Tuning an antibody Fv against a glyoxalase

The target is a glyoxalase from Actinomycetes, possibly a single domain of it: MGLKLTEVCIDAADIHALASWWSTVLGWPAEDTEDGDVLLRTPEGQGPNWLFLAVPEGKAVKNRIHFDFTPDDQQAEVDRMLGLGARRVDVGQTEQDSWVVLADPEGNEFCILAAQG

The starting Fv, with its heavy (H:) and light (L:) chains each numbered sequentially: VH: DVQLQESGPSLVKPSQTLSLTCSVTGDTDKVELWSWIRKFPGNRLEYMGYVGYSGYTRYNPSLKSRISITRDTSKNQYYLDLNSVTTEDTATYYCANQIYDYWGQGTLVTVSA VL: DIVLTQSPATLSVTPGNSVSLSCRASQSVGSIFHWYQQKSHESPRLLIKYASTLESGIPSRFRGRGRGTRFRLSINSVETEDFGMYFCQQFSGSPPTFGGGTKLEIK

All structures and all changes in binding described here are computed predictions, and none has been confirmed by measurement.

1. The first design combines H:G52K, L:S31T and L:S52N, and it is predicted to bind far less strongly than the starting sequence. In that parent sequence, H:Gly52 grazes target Asp79, L:Ser31 rests on target Ala17 and makes a backbone hydrogen bond to target Ser20, and L:Ser52 hydrogen-bonds to target Asp14. The variant cannot be placed reliably on the target, and the blame cannot be divided among its mutations. None is kept.

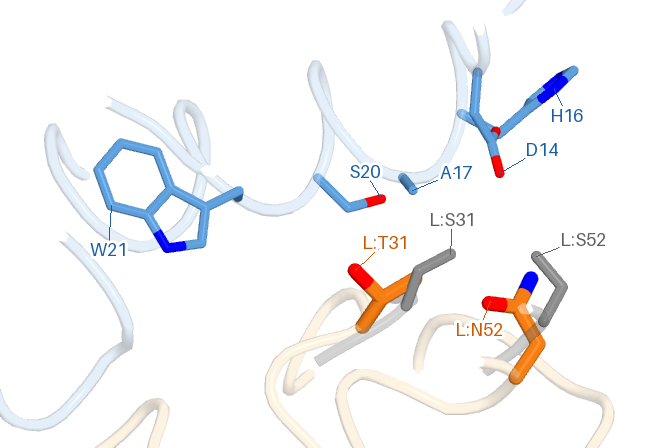
L:S31T and L:S52N near target Asp14, Ala17 and Ser20, with old side chains in gray, new ones in orange and target residues in blue. Dashes in these pictures mark polar contacts in a single prediction; the text counts only contacts that most of the models share.

2. The L:S31N mutation severely compromises predicted affinity for the target. Serine lies against target Ala17 with a backbone hydrogen bond to target Ser20, whereas asparagine yields no dependable model of the complex. Both are polar, so the particular fit of serine against this helix may matter more than polarity alone. L:Ser31 stays.

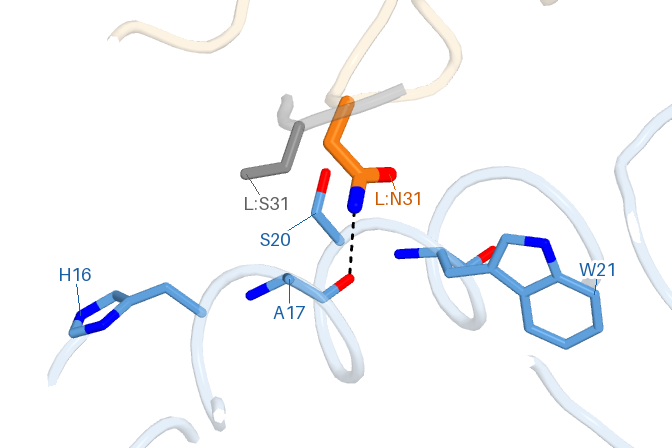
L:S31N beside target His16, Ala17, Ser20 and Trp21.

3. With L:G30Y on the binder, predicted affinity falls far below that of the parent sequence. Glycine only brushes target Ser20, and the tyrosine design has no well-defined binding position. The ring may be hard to accommodate, or the loop may rely on the backbone freedom of glycine. The mutation is dropped.

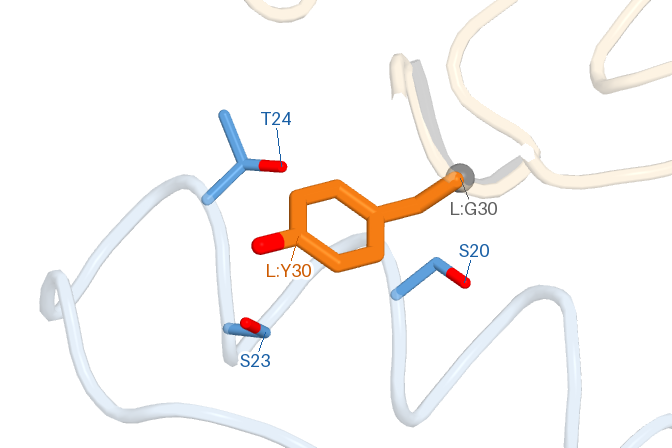
L:G30Y beside target Ser20, Ser23 and Thr24.

4. Binding is next examined for H:Y56T, and the predicted result is a large gain over the parent sequence. Tyrosine at this CDR-H2 position simply leans on target Ala76. Threonine touches target Gln75 as well as Ala76 and hydrogen-bonds to target Asp79 through both backbone and side chain, while neighboring H:Gly55 gains a backbone bond to the same aspartate. A carboxylate readily accepts hydrogen bonds from hydroxyls and backbone amides, and the shorter residue probably lets the loop close around it. This design becomes the parent sequence.

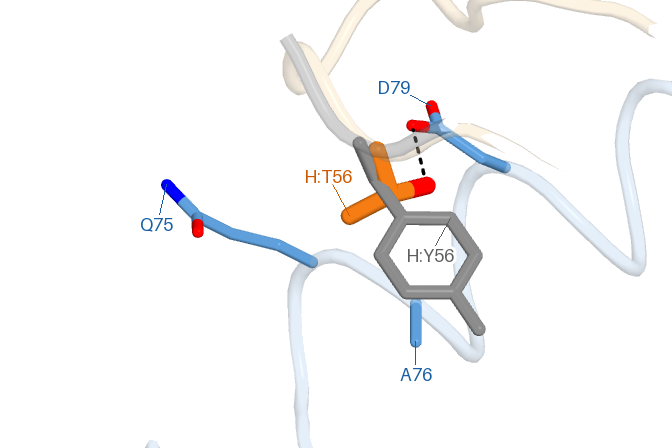
H:Y56T with target Gln75, Ala76 and Asp79.

5. The combined H:T28S, L:S52H and L:F91S change seems to help predicted binding. Neither residue at H:28 makes a lasting target contact, L:His52 keeps the hydrogen bond that serine made to target Asp14, and L:Ser91 gives up most of phenylalanine's contact with target Leu84. Elsewhere, H:Leu33 reaches target Gly83 and H:Gln98 hydrogen-bonds to the backbone of target Leu82 and Ala86, although H:Tyr53 loses a hydrogen bond to target Arg88. The Fv may settle better against the end of this helix, but no single mutation can take the credit. All three are carried forward.

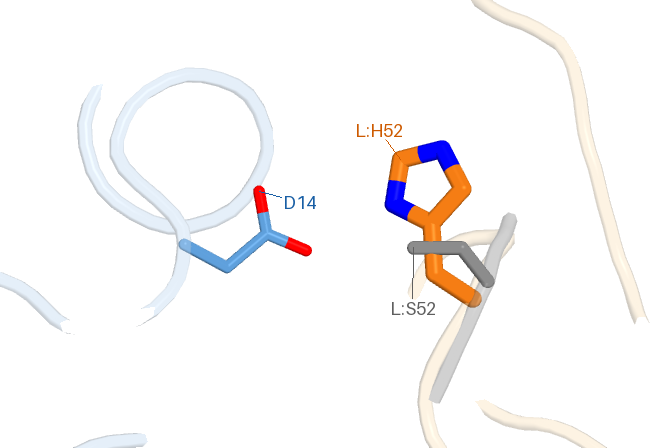
L:S52H next to target Asp14.

6. The design carrying H:E32D and L:P95N is predicted to bind about as strongly as the parent sequence. Aspartate preserves what glutamate does in CDR-H1: contact with target Leu82 and Arg88, a salt bridge to that arginine and a hydrogen bond to its backbone. Position L:95 has no steady contact either way. H:Thr56 gains packing against target Asp79, while L:Ile32 loses it with target Ser20. Either acid appears to suit the arginine, and the parent sequence is unchanged.

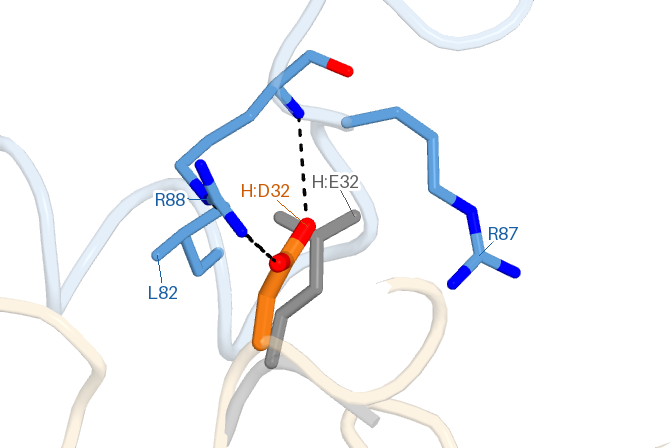
H:E32D with target Leu82, Arg87 and Arg88.

7. The H:D29K mutation leaves predicted affinity about where it was. Neither aspartate nor lysine engages the target consistently from this CDR-H1 position, which probably explains why even a charge reversal matters so little. It is not adopted.

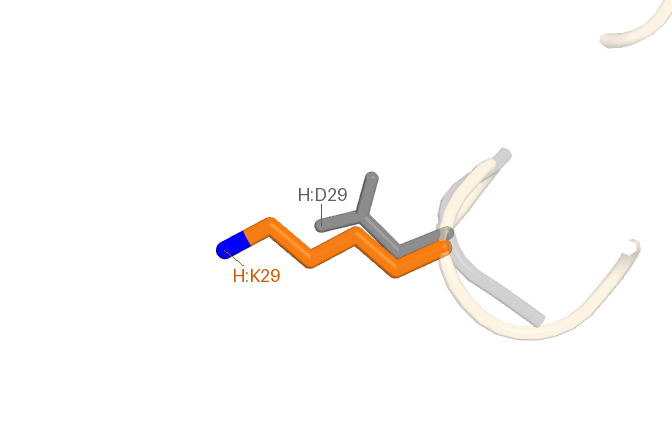
H:D29K, with no target residue near enough to be drawn.

8. With H:G52H on the binder, computed affinity drops sharply relative to the parent sequence. Glycine sits at the edge of target Asp79, just ahead of the CDR-H2 residues that hydrogen-bond to it. Histidine gives no trustworthy bound structure, perhaps because its ring crowds the loop away from the aspartate. Glycine is retained.

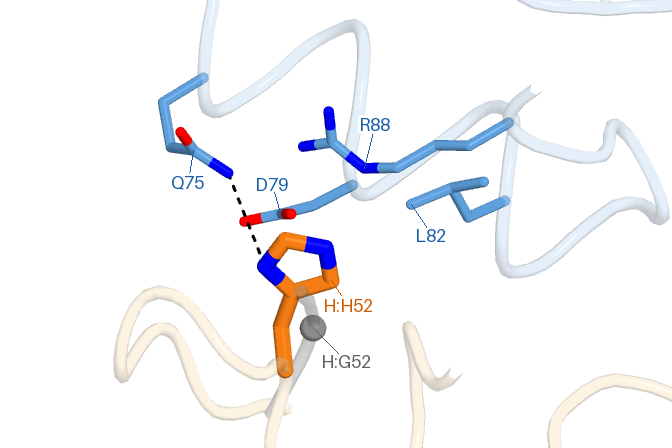
H:G52H among target Gln75, Asp79, Leu82 and Arg88.

9. For H:G52Y, H:G55V and L:Y50S together, the predicted result is a large loss of binding. In the parent sequence, H:Gly52 skims target Asp79 and H:Gly55 makes a backbone bond to it. L:Tyr50 lies against target Trp21 and Pro105 and hydrogen-bonds to the backbone of target Leu84. Adding bulk to the heavy-chain loop and removing the light-chain ring could each do harm, but the variant's placement is too uncertain to tell. All three are discarded.

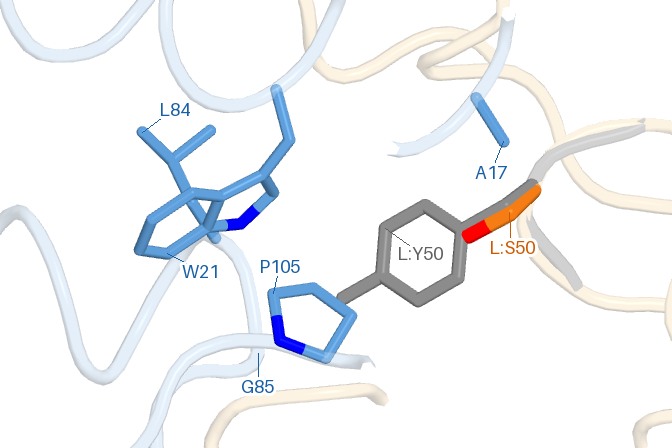
L:Y50S, laid onto the parent sequence's pose, with target Trp21, Leu84 and Pro105.

10. The paired H:G52N and H:R58N change seems to hurt predicted binding badly. H:Asn52 forms a hydrogen bond to target Asp79 that glycine lacked, and H:Asn58 loses arginine's faint contact with target Arg80. The loop picks up other contacts with target Gln75, Asp79 and Leu82. However, H:Tyr53 loses its backbone bond to target Asp79, and H:Leu33 comes away from target Asp79 and Gly83. The new contacts apparently displace a better arrangement, and the parent sequence stands.

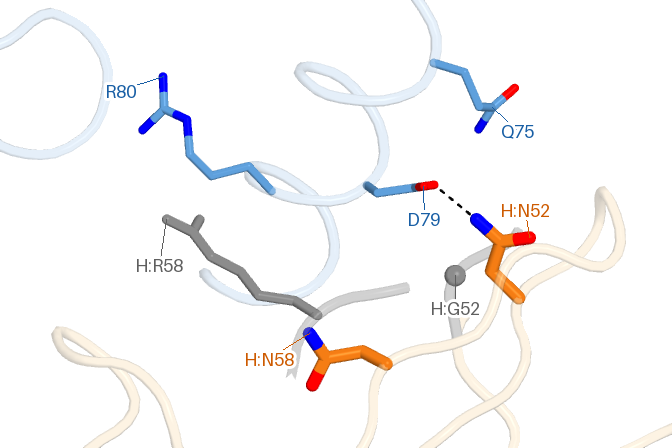
H:G52N and H:R58N with target Gln75, Asp79 and Arg80.

11. The design with H:E32D, H:G52T and L:S92D is expected to bind less strongly than the parent sequence. H:Asp32 keeps glutamate's contacts, while H:Thr52 and L:Asp92 turn glancing contacts into hydrogen bonds with target Asp79 and Thr24, respectively. H:Tyr53 gains contacts with target Gln75, Val78 and Leu82, but again loses its backbone bond to target Asp79, and H:Leu33 loses the same packing as in design 10. The repeat suggests that a side chain at H:52 disturbs its neighbors. These mutations are set aside.

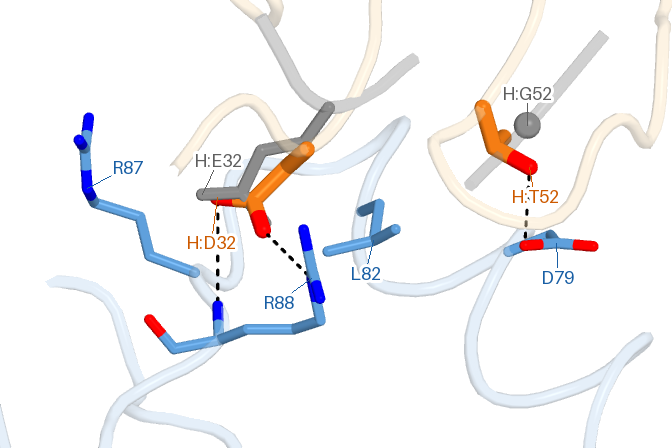
H:E32D and H:G52T with target Asp79, Leu82 and Arg88.

12. The H:E32D and H:W34V mutations together boost predicted affinity. H:Asp32 holds on to the packing with target Leu82 and Arg88 and to the salt bridge, though the hydrogen bond to the arginine's backbone goes. Neither tryptophan nor valine at H:34 has a stable target contact, so the contacts do not explain the gain. An indirect effect on the shape of CDR-H1 is possible, but H:W34V is not tested alone here. Both mutations enter the parent sequence.

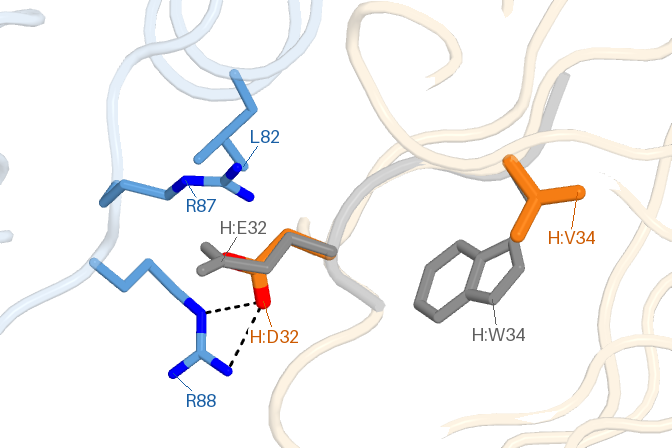
H:E32D and H:W34V with target Leu82, Arg87 and Arg88.

13. With H:S54D and L:H52K on the binder, modeled affinity is greatly decreased. H:Asp54 still touches target Gln75 but loses serine's backbone and side-chain bonds to target Asp79, and the backbone bond from H:Gly55 goes too. Replacing a hydroxyl with a carboxylate plausibly repels the target's acid. L:Lys52 touches target Asp14 without histidine's hydrogen bond, which may add to the loss, and a new bond from L:Arg67 to target His16 does not compensate. Neither mutation is kept.

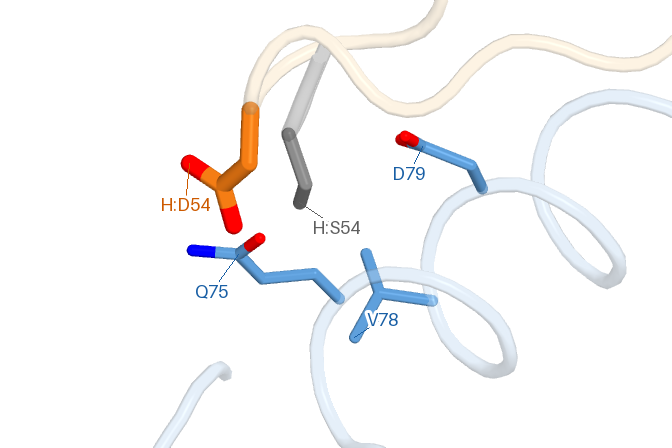
H:S54D beside target Gln75, Val78 and Asp79.

14. Binding is examined for H:Y53N alone, and the prediction is a loss relative to the parent sequence. Tyrosine lies against target Arg88 and makes a backbone bond to target Asp79, whereas asparagine hardly reaches the aspartate. H:Ser54 and H:Gly55 also lose their backbone bonds to it, suggesting that the ring helps position the whole loop. H:Tyr53 stays.

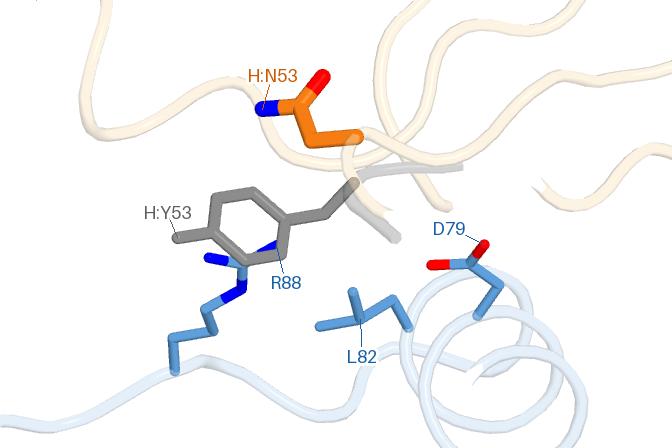
H:Y53N with target Asp79, Leu82 and Arg88.

15. The L:G30L and L:S31R change seems to hurt predicted binding. Leucine packs against target Ser20, which glycine only brushed, and arginine spreads over target His16, Ala17 and Ser20 but lacks serine's backbone hydrogen bond. New contacts appear with target Thr24 and Arg88, while L:His52 loses its bond to target Asp14 and L:Arg67 leaves target His16. The added packing apparently does not repay these losses, and the pair is dropped.

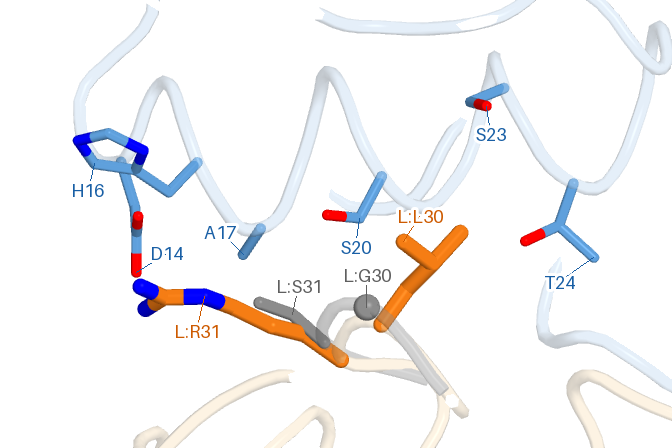
L:S31R and L:G30L near target His16, Ala17, Ser20 and Thr24.

16. The design combining H:Y50F, H:Y53R and H:S54R is predicted to bind much less strongly than the parent sequence. H:Phe50 presses on target Asp79 more than tyrosine did, while H:Leu33 loses that contact. H:Arg53 and H:Arg54 keep their backbone bonds to the aspartate, but serine's side-chain bond is gone. H:Arg53 also puts a positive charge beside target Arg88, and H:Arg58 now lies near target Arg80. Repulsion is a likely contributor, and the parent sequence remains.

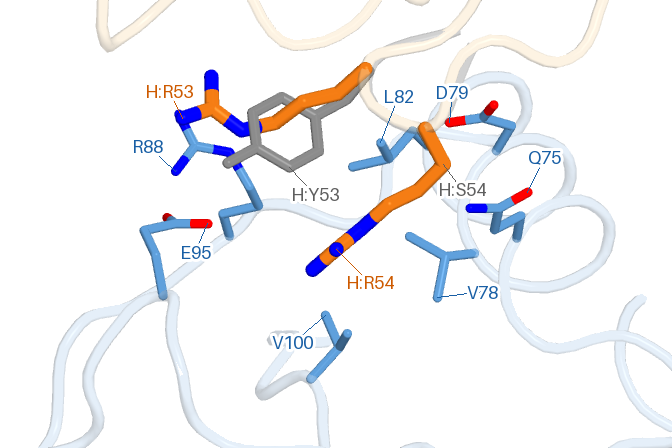
H:S54R and H:Y53R with target Gln75, Val78, Asp79 and Arg88.

17. The H:G52K mutation on its own heavily compromises predicted affinity. Where glycine lightly touches target Asp79, lysine leaves no credible docked arrangement. A positive charge might seem a natural partner for the aspartate, but room or backbone shape probably matters more here. The mutation is rejected.

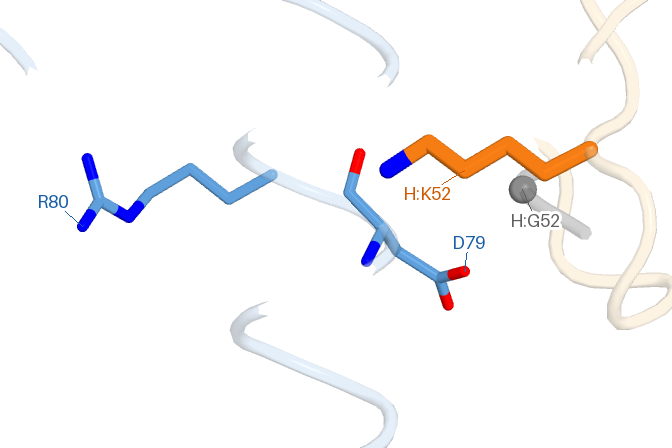
H:G52K next to target Asp79 and Arg80.

18. With H:L33N and H:G52R on the binder, predicted affinity is far lower than for the parent sequence. A polar amide replaces the leucine that covers target Asp79, Leu82 and Gly83, and a long side chain replaces the glycine beside that aspartate. No reliable complex emerges. The result fits the other H:52 designs, though losing the leucine may contribute, and neither mutation is kept.

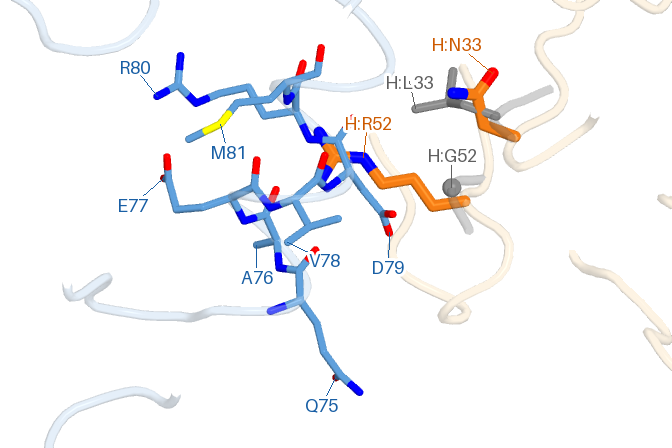
H:L33N and H:G52R, laid onto the parent sequence's pose, with target residues Gln75 through Met81.

The best design overall is design 12, which carries H:T28S, H:E32D, H:W34V, H:Y56T, L:S52H and L:F91S. It has a confidently modeled interface and is predicted to bind far better than the start. Its sequence is: VH: DVQLQESGPSLVKPSQTLSLTCSVTGDSDKVDLVSWIRKFPGNRLEYMGYVGYSGTTRYNPSLKSRISITRDTSKNQYYLDLNSVTTEDTATYYCANQIYDYWGQGTLVTVSA VL: DIVLTQSPATLSVTPGNSVSLSCRASQSVGSIFHWYQQKSHESPRLLIKYAHTLESGIPSRFRGRGRGTRFRLSINSVETEDFGMYFCQQSSGSPPTFGGGTKLEIK

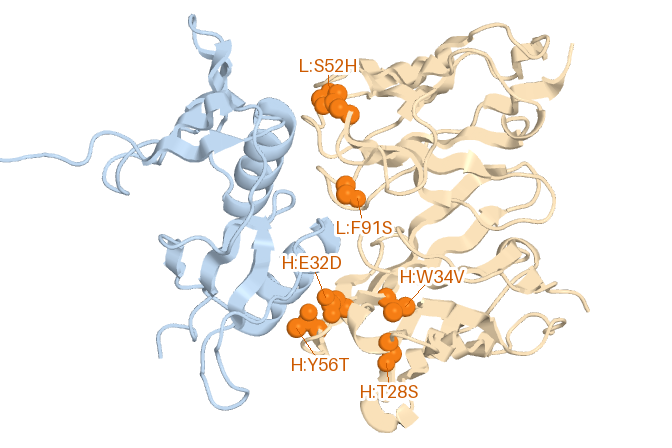
The whole final complex, with the target in pale blue, the binder in pale orange and side chains that differ from the start as orange spheres.

Above all, the predictions favor a CDR-H2 loop that surrounds target Asp79 with hydrogen bonds. The backbone from H:Tyr53 to H:Thr56 takes part, joined by small hydroxyl side chains at H:54 and H:56. Nearby, target Arg88 is matched by an aromatic ring at H:53 and either acid at H:32. Nonpolar H:Leu33 and H:Ile99 cover the helix end from target Leu82 to Leu84, and the amide of H:Gln98 bonds to the adjoining target backbone.

On the light chain, the favored design keeps small L:Gly30 and L:Ser31 beside target Ser20, with L:Ile32 and aromatic L:Tyr50 against target Trp21. Serine or histidine at L:52 supplies a hydrogen bond to target Asp14, and framework L:Arg67 pairs with target Asp32. Several of these roles, on both chains, rest on modeled contacts rather than isolated mutations.

The predictions argue most consistently against replacing H:Gly52, since every design that does so fares worse, even when it adds a hydrogen bond. They also disfavor designs that put a charge at H:54, remove the ring at H:53 or enlarge L:30 and L:31. On this surface, an extra contact is unlikely to help if it costs the backbone hydrogen bonds already in place.